Q: A tryptophan sits on a strand of the ribosomal silencing factor RsfS, in the site covered by a nanobody's binding loops. The sequences follow.

Target: MHIDALKTLVLDALEELKARDIAVLDVSRLTSVTDLMVVASGTSNRHLAALSDKVIQAAKEQGVPPLGVEGEAGADWVLVDLGDLVVHIMLPETRELYDLERLWADLPTDGVALEEEAHGAS

Starting nanobody: QVQLVESGGGLVQPGRSLRLSCAASGYTFRFLALAWYRQAPGKQRELVASINFDGSTNYADSVKGRFTISRDNGKNTVYLQMNSLKPEDTAVYYCNVPGMGYWGQGTQVTVSS

This is the structural model for those sequences.
Amino acid sequence: MHIDALKTLVLDALEELKARDIAVLDVSRLTSVTDLMVVASGTSNRHLAALSDKVIQAAKEQGVPPLGVEGEAGADWVLVDLGDLVVHIMLPETRELYDLERLWADLPTDGVALEEEAHGAS
Amino acid sequence: QVQLVESGGGLVQPGRSLRLSCAASGYTFRFLALAWYRQAPGKQRELVASINFDGSTNYADSVKGRFTISRDNGKNTVYLQMNSLKPEDTAVYYCNVPGMGYWGQGTQVTVSS
């Protein structure tokens, strides 16, 4: 599936279930393992689960089964790895605490943020 | 699901150093935040240090300047370098994936003369 179509699929799923503060980051310069990172907030642990399930189901229906899903029941942070696109779905407090917004501090919130430094050099 | 295994704990004298390791399984490590927590006898578990997937770090005030968290995405491993150890650093240290509910079994660190 083309990355633009995959992005649209994920955004539509998140918007259908009323995810908040959806951001799309082009991380291709930060890592070679994925191209886009989508970050969204939910209002409760149950809402995070519903959002992740919707993304997973929508991806499976289009022949893109997740490579991995992380986050136990009741988690404050769920990750869905779709290969070229990774989705992070978080409670707002968790999102603030783990400083994901720092990746966007130099850019307007209506755009894709890029980090110039590669932290995955290991 | 990711599994976490800590190692490197032990008994050391005050002022000495230890390096803890946390090996993670699975394919998602480079997308995860990782953290070290500790729990001393009779106390609540507390955050010591965290590292995001982009390498940015955060530290508890009690360990700033003495402890350094780092990660090696090629080895699926996070480290805690603990310098200038004090008796109050004595605790079981746990590796954790923040917000996702994943915890290691813990490794004991004892700082005693």
């Amino acid at each position: 599936m083309h990355i633009d179509a995959l992005k649209t699929l994920v955004l539509d799923a998140l918007e259908e279930l009323k995810a908040r503060d959806i951001a799309v980051l082009d991380v291709s310069r930060l890592t070679s393992v994925t191209d886009l990172m989508v970050v969204a907030s939910g209002t409760s642990n149950r809402h995070l689960a519903a959002l992740s399930d919707k993304v997973i189901q929508a991806a499976k229906e289009q022949g893109v089964p997740p490579l991995g899903v992380e986050g136990e029941a009741g988690a404050d942070w769920v990750l869905v790895d779709l290969g070229d696109l990774v989705v992070h779905i978080m409670l707002p407090e968790t999102r603030e605490l783990y400083d994901l917004e720092r990746l966007w501090a130099d850019l307007p919130t209506d755009g894709v943020a890029l980090e110039e430094e590669a932290h995955g050099a290991s | 699901q990711v599994q976490l295994v800590e190692s490197g704990g032990g008994l050391v004298q005050p002022g000495r150093s230890l390096r803890l390791s946390c090996a993670a399984s699975g394919y998602t490590f480079r997308f995860l935040a990782l953290a070290w927590y500790r729990q001393a006898p009779g106390k609540q578990r507390e955050l010591v240090a965290s590292i995001n997937f982009d390498g940015s770090t955060n530290y508890a005030d009690s360990v700033k300047g003495r402890f350094t968290i780092s990660r090696d995405n090629g080895k699926n491993t996070v480290y805690l370098q603990m310098n200038s150890l004090k008796p109050e650093d004595t605790a079981v240290y746990y590796c954790n994936v923040p917000g996702m509910g994943y915890w290691g079994q813990g490794t004991q660190v004892t700082v005693s003369s």

How should I read the trials?

A: Every structure and binding effect here comes from computation, not measurement. Each trial changes the nanobody and is compared with the template, the best design so far. Numbering runs sequentially along each chain, without an antibody scheme. That target tryptophan is W77.

Q: The first trial is F53Y, in CDR2, where F53 rests against target M37, L100 and L103. What happens?

A: The variant is expected to be a weaker binder. It has no reliable pose, but the added hydroxyl probably suits this greasy patch poorly.

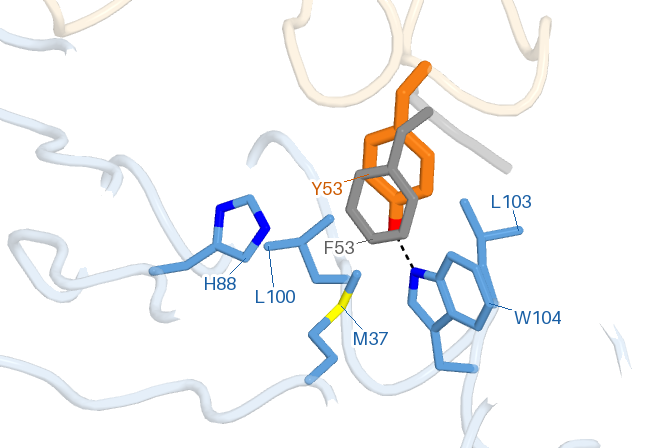
F53Y near target M37, L100 and L103, with the old side chain gray, the new one orange and target residues blue. Dashes in these pictures mark polar contacts in a single prediction; the text counts only contacts that most of the models share.

Q: What about G99A with Y102N, in CDR3? G99 makes backbone hydrogen bonds with target D76 and W77, while Y102 lies along target E70 to E72, hydrogen-bonding to E70 and the G71 backbone.

A: The predicted effect is strongly negative, and the placement becomes uncertain. Asparagine may be too short to replace tyrosine, though neither change is isolated.

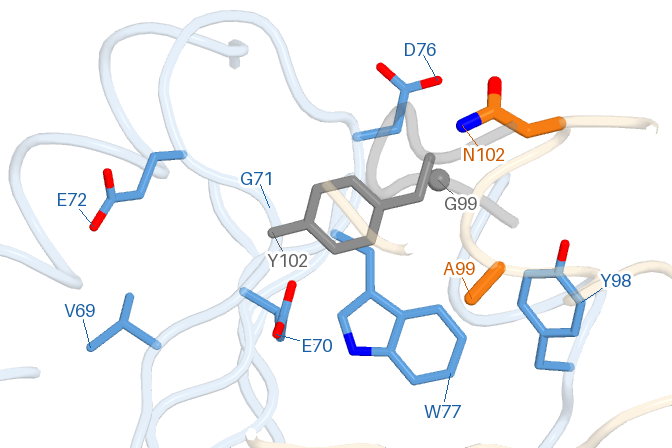
G99A and Y102N beside target E70, G71, D76 and W77.

Q: L32, in CDR1, only grazes target E70 and L79. How does L32Y fare?

A: It is expected to be a much weaker binder, with no dependable pose. Such slight contacts don't explain that; perhaps leucine supports the loop's shape.

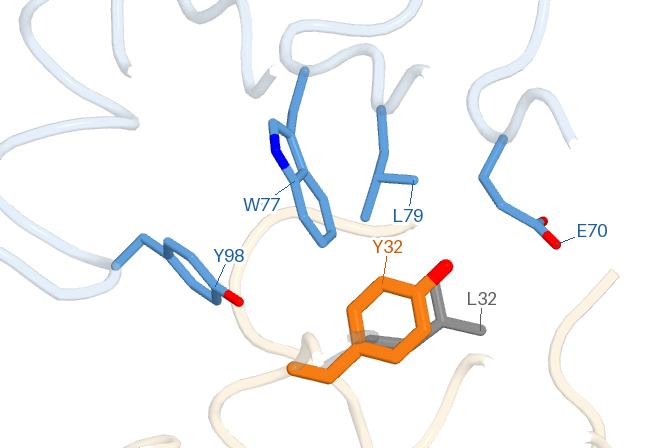
L32Y with target E70, W77 and L79.

Q: Next come F31W and G99H. In CDR1, F31 touches target V33, T34, L79 and V86; G99 has only its backbone bonds. What follows?

A: This pair is expected to give a stronger binder and becomes the template. W31 trades target V33 for V27, T31 and M37, plausibly filling the hydrophobic surface better. H99 keeps the backbone bonds, adds a hydrogen bond to target D76 and packs against D76, W77, T94 and Y98. Either change could be responsible.

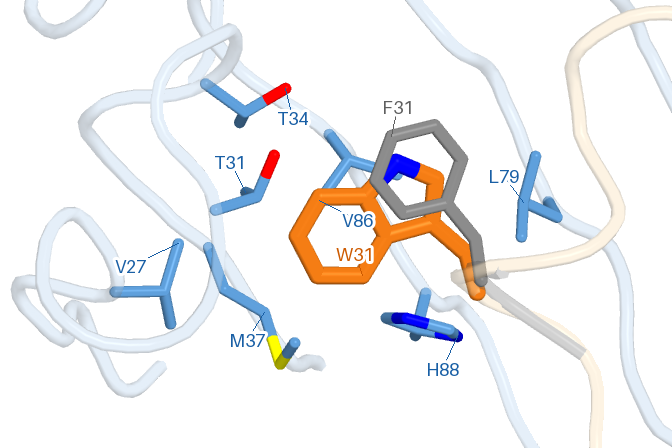
F31W among target V27, T31, T34, M37, L79 and V86.

Q: And F53I, D54N and H99G together? F53 covers its greasy patch, D54 touches target L103, and H99 has the contacts just described.

A: The predicted effect is positive, so all three carry forward alongside W31. I53 meets target L100 and W104, N54 stays on L103, and G99 retains only the backbone bonds. Nanobody R30 loses target V33. A better fit at 53 or the removal of charge beside a leucine could explain the gain.

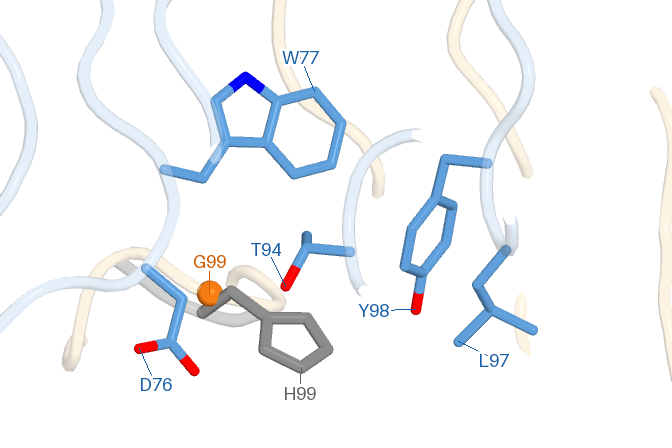
H99G beside target D76, W77, T94 and Y98.

Q: What of W31T with A33L? W31 contacts target T31, T34, M37, L79 and V86, and A33, also in CDR1, sits against target W77 and Y98.

A: A far weaker binder is expected, and no convincing pose emerges. Threonine may leave a gap while leucine crowds the aromatic rings, but their shares are unknown.

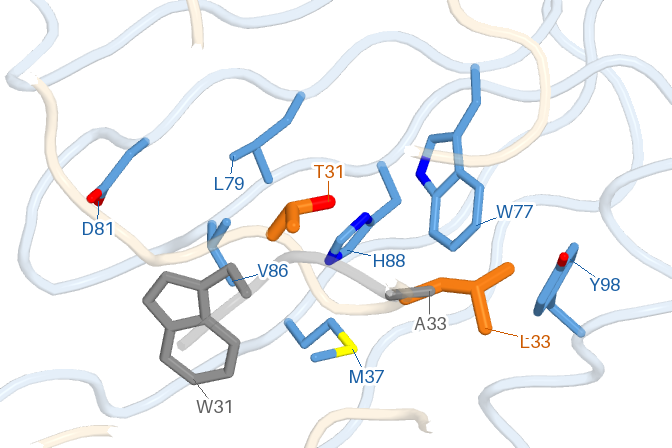
W31T and A33L, laid onto the earlier design's pose, near target M37, W77, L79 and Y98.

Q: Suppose the changes are W31F, L32R and I53F. W31 has its broad contact, L32 skims target E70 and L79, and I53 meets target L100 and W104.

A: The predicted effect is strongly negative, with the pose unresolved. Both phenylalanines were accommodated in the starting design, so suspicion falls on arginine, without proof.

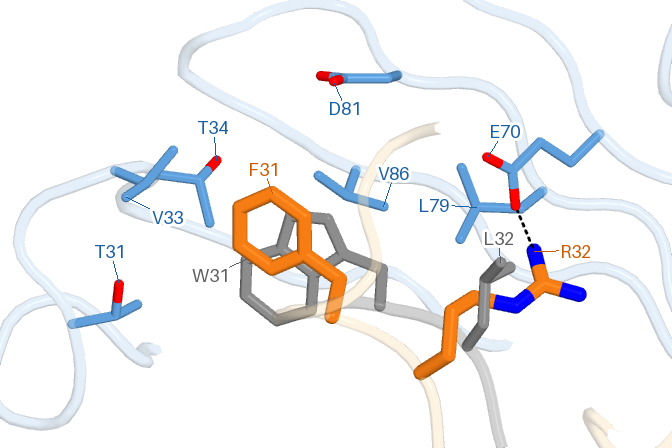
W31F and L32R near target T34, E70, L79 and V86.

Q: How about L32R with M100P? Again L32 has little contact. M100, in CDR3, packs against target E70, G71 and W77 and forms a backbone hydrogen bond with E72.

A: This too is expected to be a much weaker binder, lacking a trustworthy pose. Proline has no backbone NH and could distort the loop, although L32R may contribute.

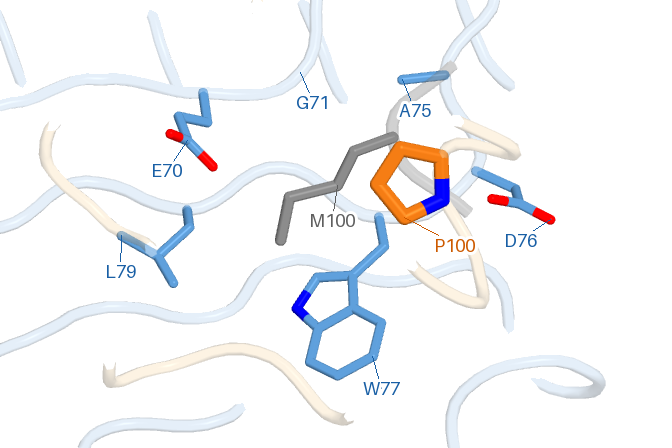
M100P beside target E70, G71 and W77.

Q: What does A33Y do, where alanine meets target W77 and Y98?

A: Its predicted effect is negative. Y33 touches the same rings and nanobody M100 gains target L79, but nanobody N52 loses its hydrogen bond to the target Y98 backbone. The extra bulk probably shifts the neighboring loop.

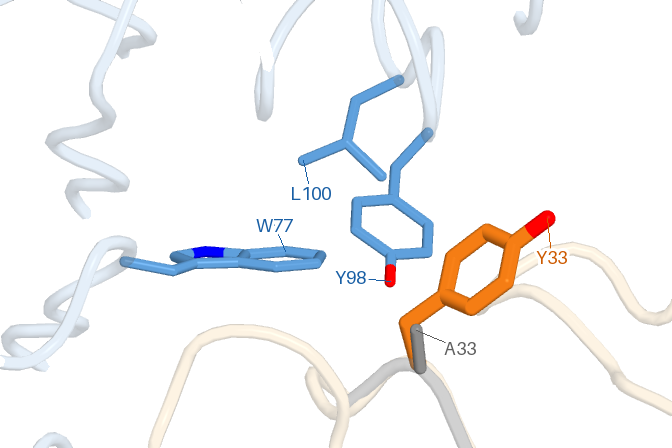
A33Y with target W77, Y98 and L100.

Q: Nanobody P98, in CDR3, leans on target Y98. What comes of P98Y?

A: A much weaker binder is expected. Yet the new tyrosine reaches target W77 and L97 as well as Y98, and nanobody N52 and M100 gain contacts. These additions don't account for the outcome; proline may be holding CDR3 in a useful shape.

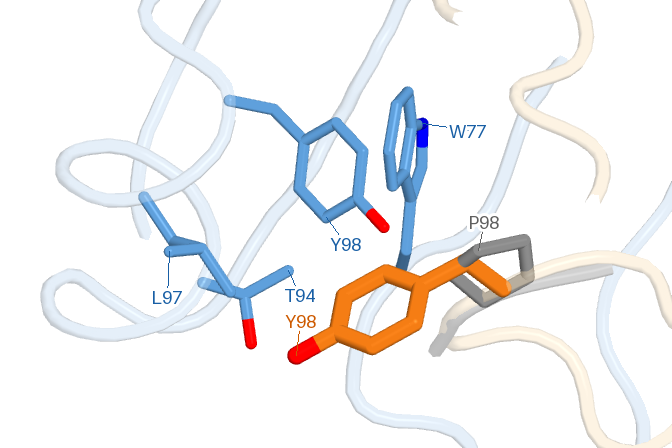
P98Y beside target W77, L97 and Y98.

Q: Take G101R with Y102F. G101, in CDR3, just brushes target E72, and Y102 hydrogen-bonds to target E70 and G71. What is the result?

A: The predicted effect is strongly negative, leaving no settled pose. Phenylalanine lacks the hydrogen-bonding hydroxyl, and replacing glycine restricts the backbone, so either could be at fault.

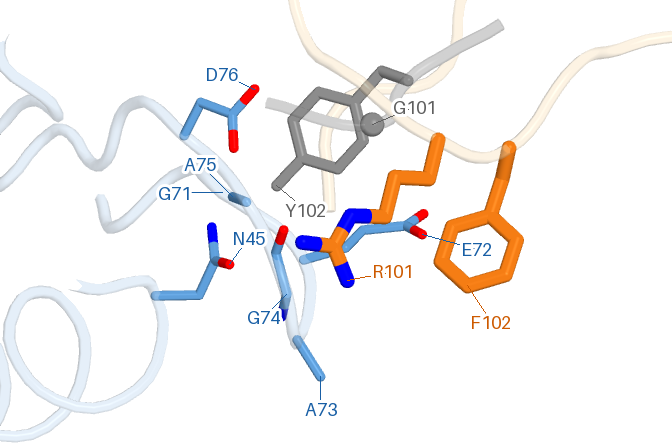
Y102F and G101R, laid onto the earlier design's pose, near target G71, E72 and D76.

Q: T28, in CDR1, touches target G68, E70 and L79, with a hydrogen bond to E70. How does T28V compare?

A: It is expected to be a weaker binder. V28 contacts target E70, L79 and D81, but the hydrogen bond is gone. Since valine is about threonine's size, the missing hydroxyl is the likely cause.

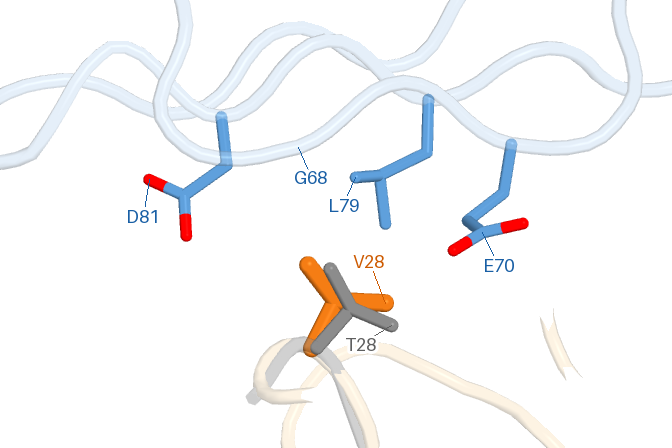
T28V among target G68, E70, L79 and D81.

Q: And I53V, where isoleucine contacts target L100 and W104?

A: The predicted effect is about neutral, and the template keeps I53. Valine holds target L100 but loses W104, suggesting that the longer reach adds little.

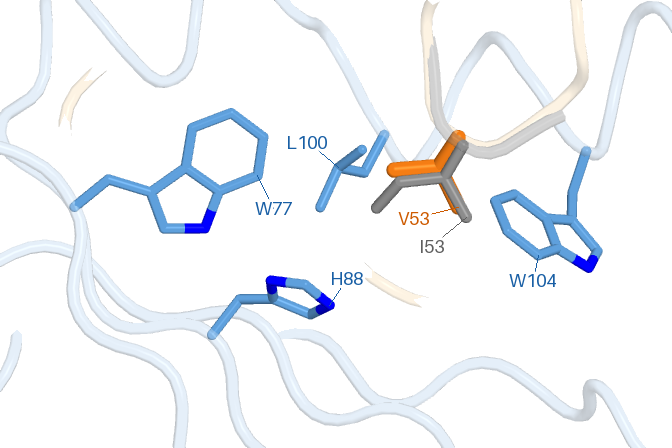
I53V near target L100 and W104.

Q: S56, in CDR2, makes only glancing contact with target L103. What about S56G?

A: Predicted binding is essentially unchanged, so serine stays. G56 has no lasting target contact, while nanobody W31 picks up target W104. Position 56 seems peripheral.

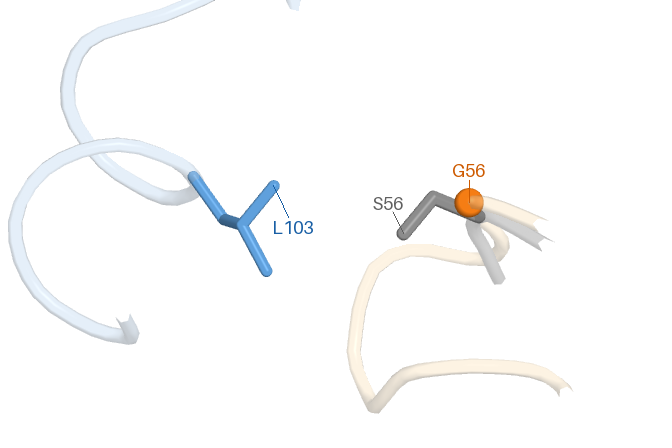
S56G with target L103.

Q: What happens with Y102R, given tyrosine's packing along target E70 to E72 and its bonds to E70 and G71?

A: Here the predicted effect is negative. R102 merely grazes target E72, and nanobody M100 loses its backbone bond to that residue. Opposite charge apparently cannot replace a well-placed ring and hydroxyl.

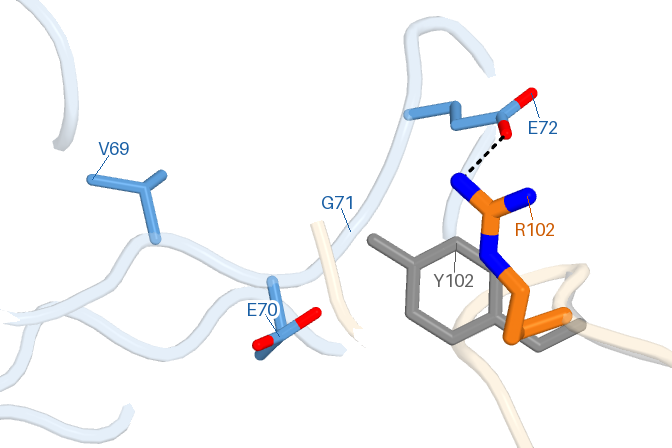
Y102R beside target E70, G71 and E72.

Q: M100 lies against target E70, G71 and W77, its backbone bonded to E72. How does M100N do?

A: It is expected to be a far weaker binder, and its pose is unreliable. A short polar side chain probably cannot cover the tryptophan as methionine does.

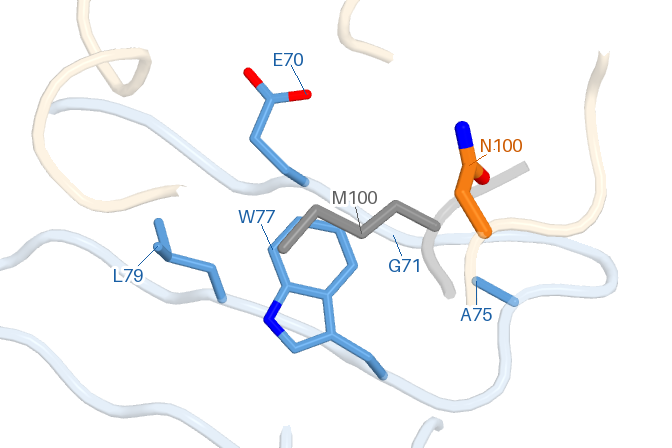
M100N near target E70, G71 and W77.

Q: And M100I, replacing that same methionine?

A: The predicted effect is negative, though less severe. I100 keeps target E70 and W77 but loses G71 and the E72 backbone bond; nanobody Y102 also stops packing on target G71. Hydrophobicity seems to help, with a flexible, unbranched chain fitting best.

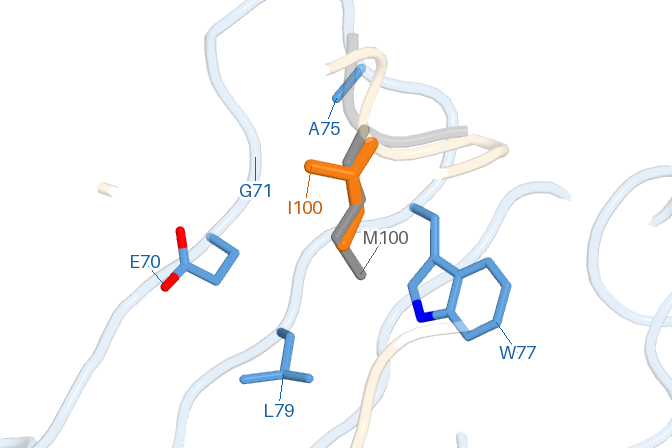
M100I near target E70, G71 and W77.

Q: What about G99H alone, where glycine offers just its backbone bonds to target D76 and W77?

A: This is expected to be a stronger binder and becomes the template. H99 preserves those bonds, regains its hydrogen bond to target D76 and packs against D76, W77, T94 and Y98, although nanobody P98 loses target Y98. Histidine probably suits this partly acidic, partly aromatic spot. The earlier gain with H99G therefore likely came from its CDR2 companions.

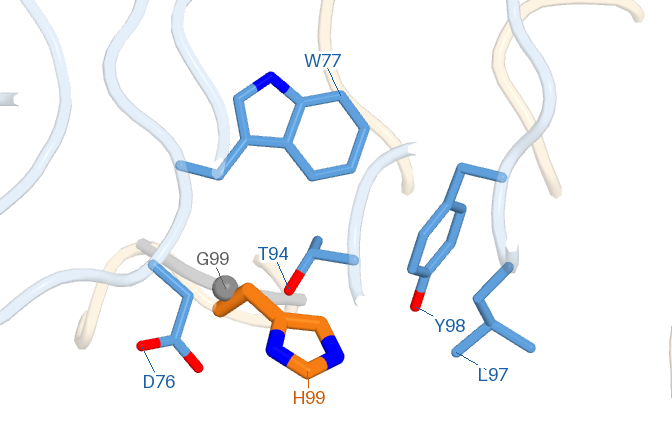
G99H among target D76, W77, T94 and Y98.

Q: Now Y27F with G101E. Y27, in CDR1, lightly touches target L67 and D81, and G101 brushes target E72. What is the outcome?

A: The predicted effect is strongly negative. F27 remains marginal, while E101 presses against target E72. Like charges may repel, but the arginine variant at 101 also fared badly, so losing glycine may matter. Neither was tried alone, and Y27F could contribute.

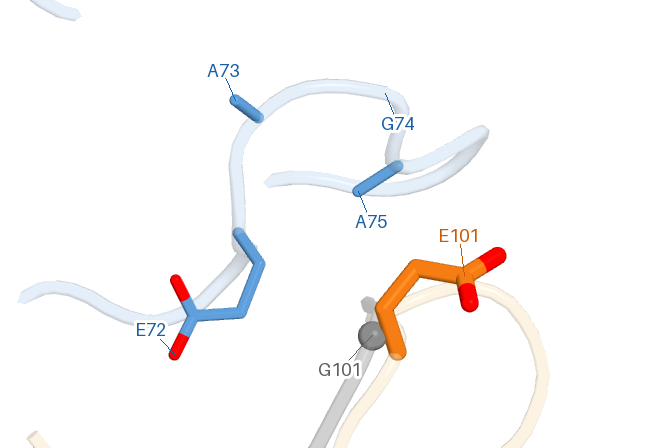
G101E beside target E72, A73 and G74.

Q: Which design is best overall?

A: The template carrying F31W, F53I, D54N and G99H. It is expected to be a much stronger binder than the start, with a confidently modelled interface.

Final nanobody: QVQLVESGGGLVQPGRSLRLSCAASGYTFRWLALAWYRQAPGKQRELVASININGSTNYADSVKGRFTISRDNGKNTVYLQMNSLKPEDTAVYYCNVPHMGYWGQGTQVTVSS

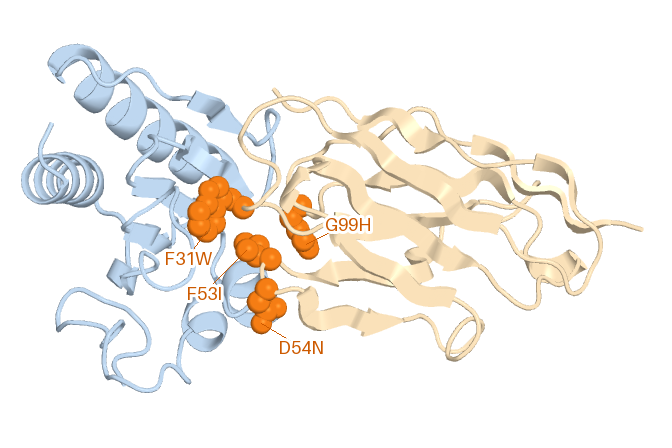
The whole final complex, target pale blue and nanobody pale orange, with side chains that differ from the start as orange spheres.

Q: What does this target want from a binder?

A: The predictions favor close packing around target W77, with small alanine at nanobody position 33, histidine at 99 and flexible methionine at 100. They favor hydrogen bonds to target E70 from nanobody T28 and Y102, and backbone pairing with target E72, D76 and W77.

The hydrophobic surface appears to suit tryptophan at nanobody 31, against target M37, L79 and V86, and isoleucine or valine at 53, against target L100. The best design has neutral N54 beside target L103, though the benefits at 31, 53 and 54 are never isolated.

The predictions argue against bulk at nanobody 33, tyrosine at 53, short polar or branched residues at 100, and losing the hydroxyl at 28 or the tyrosine at 102. They also favor keeping nanobody L32, P98 and, less certainly, G101, which touch little but may shape the loops.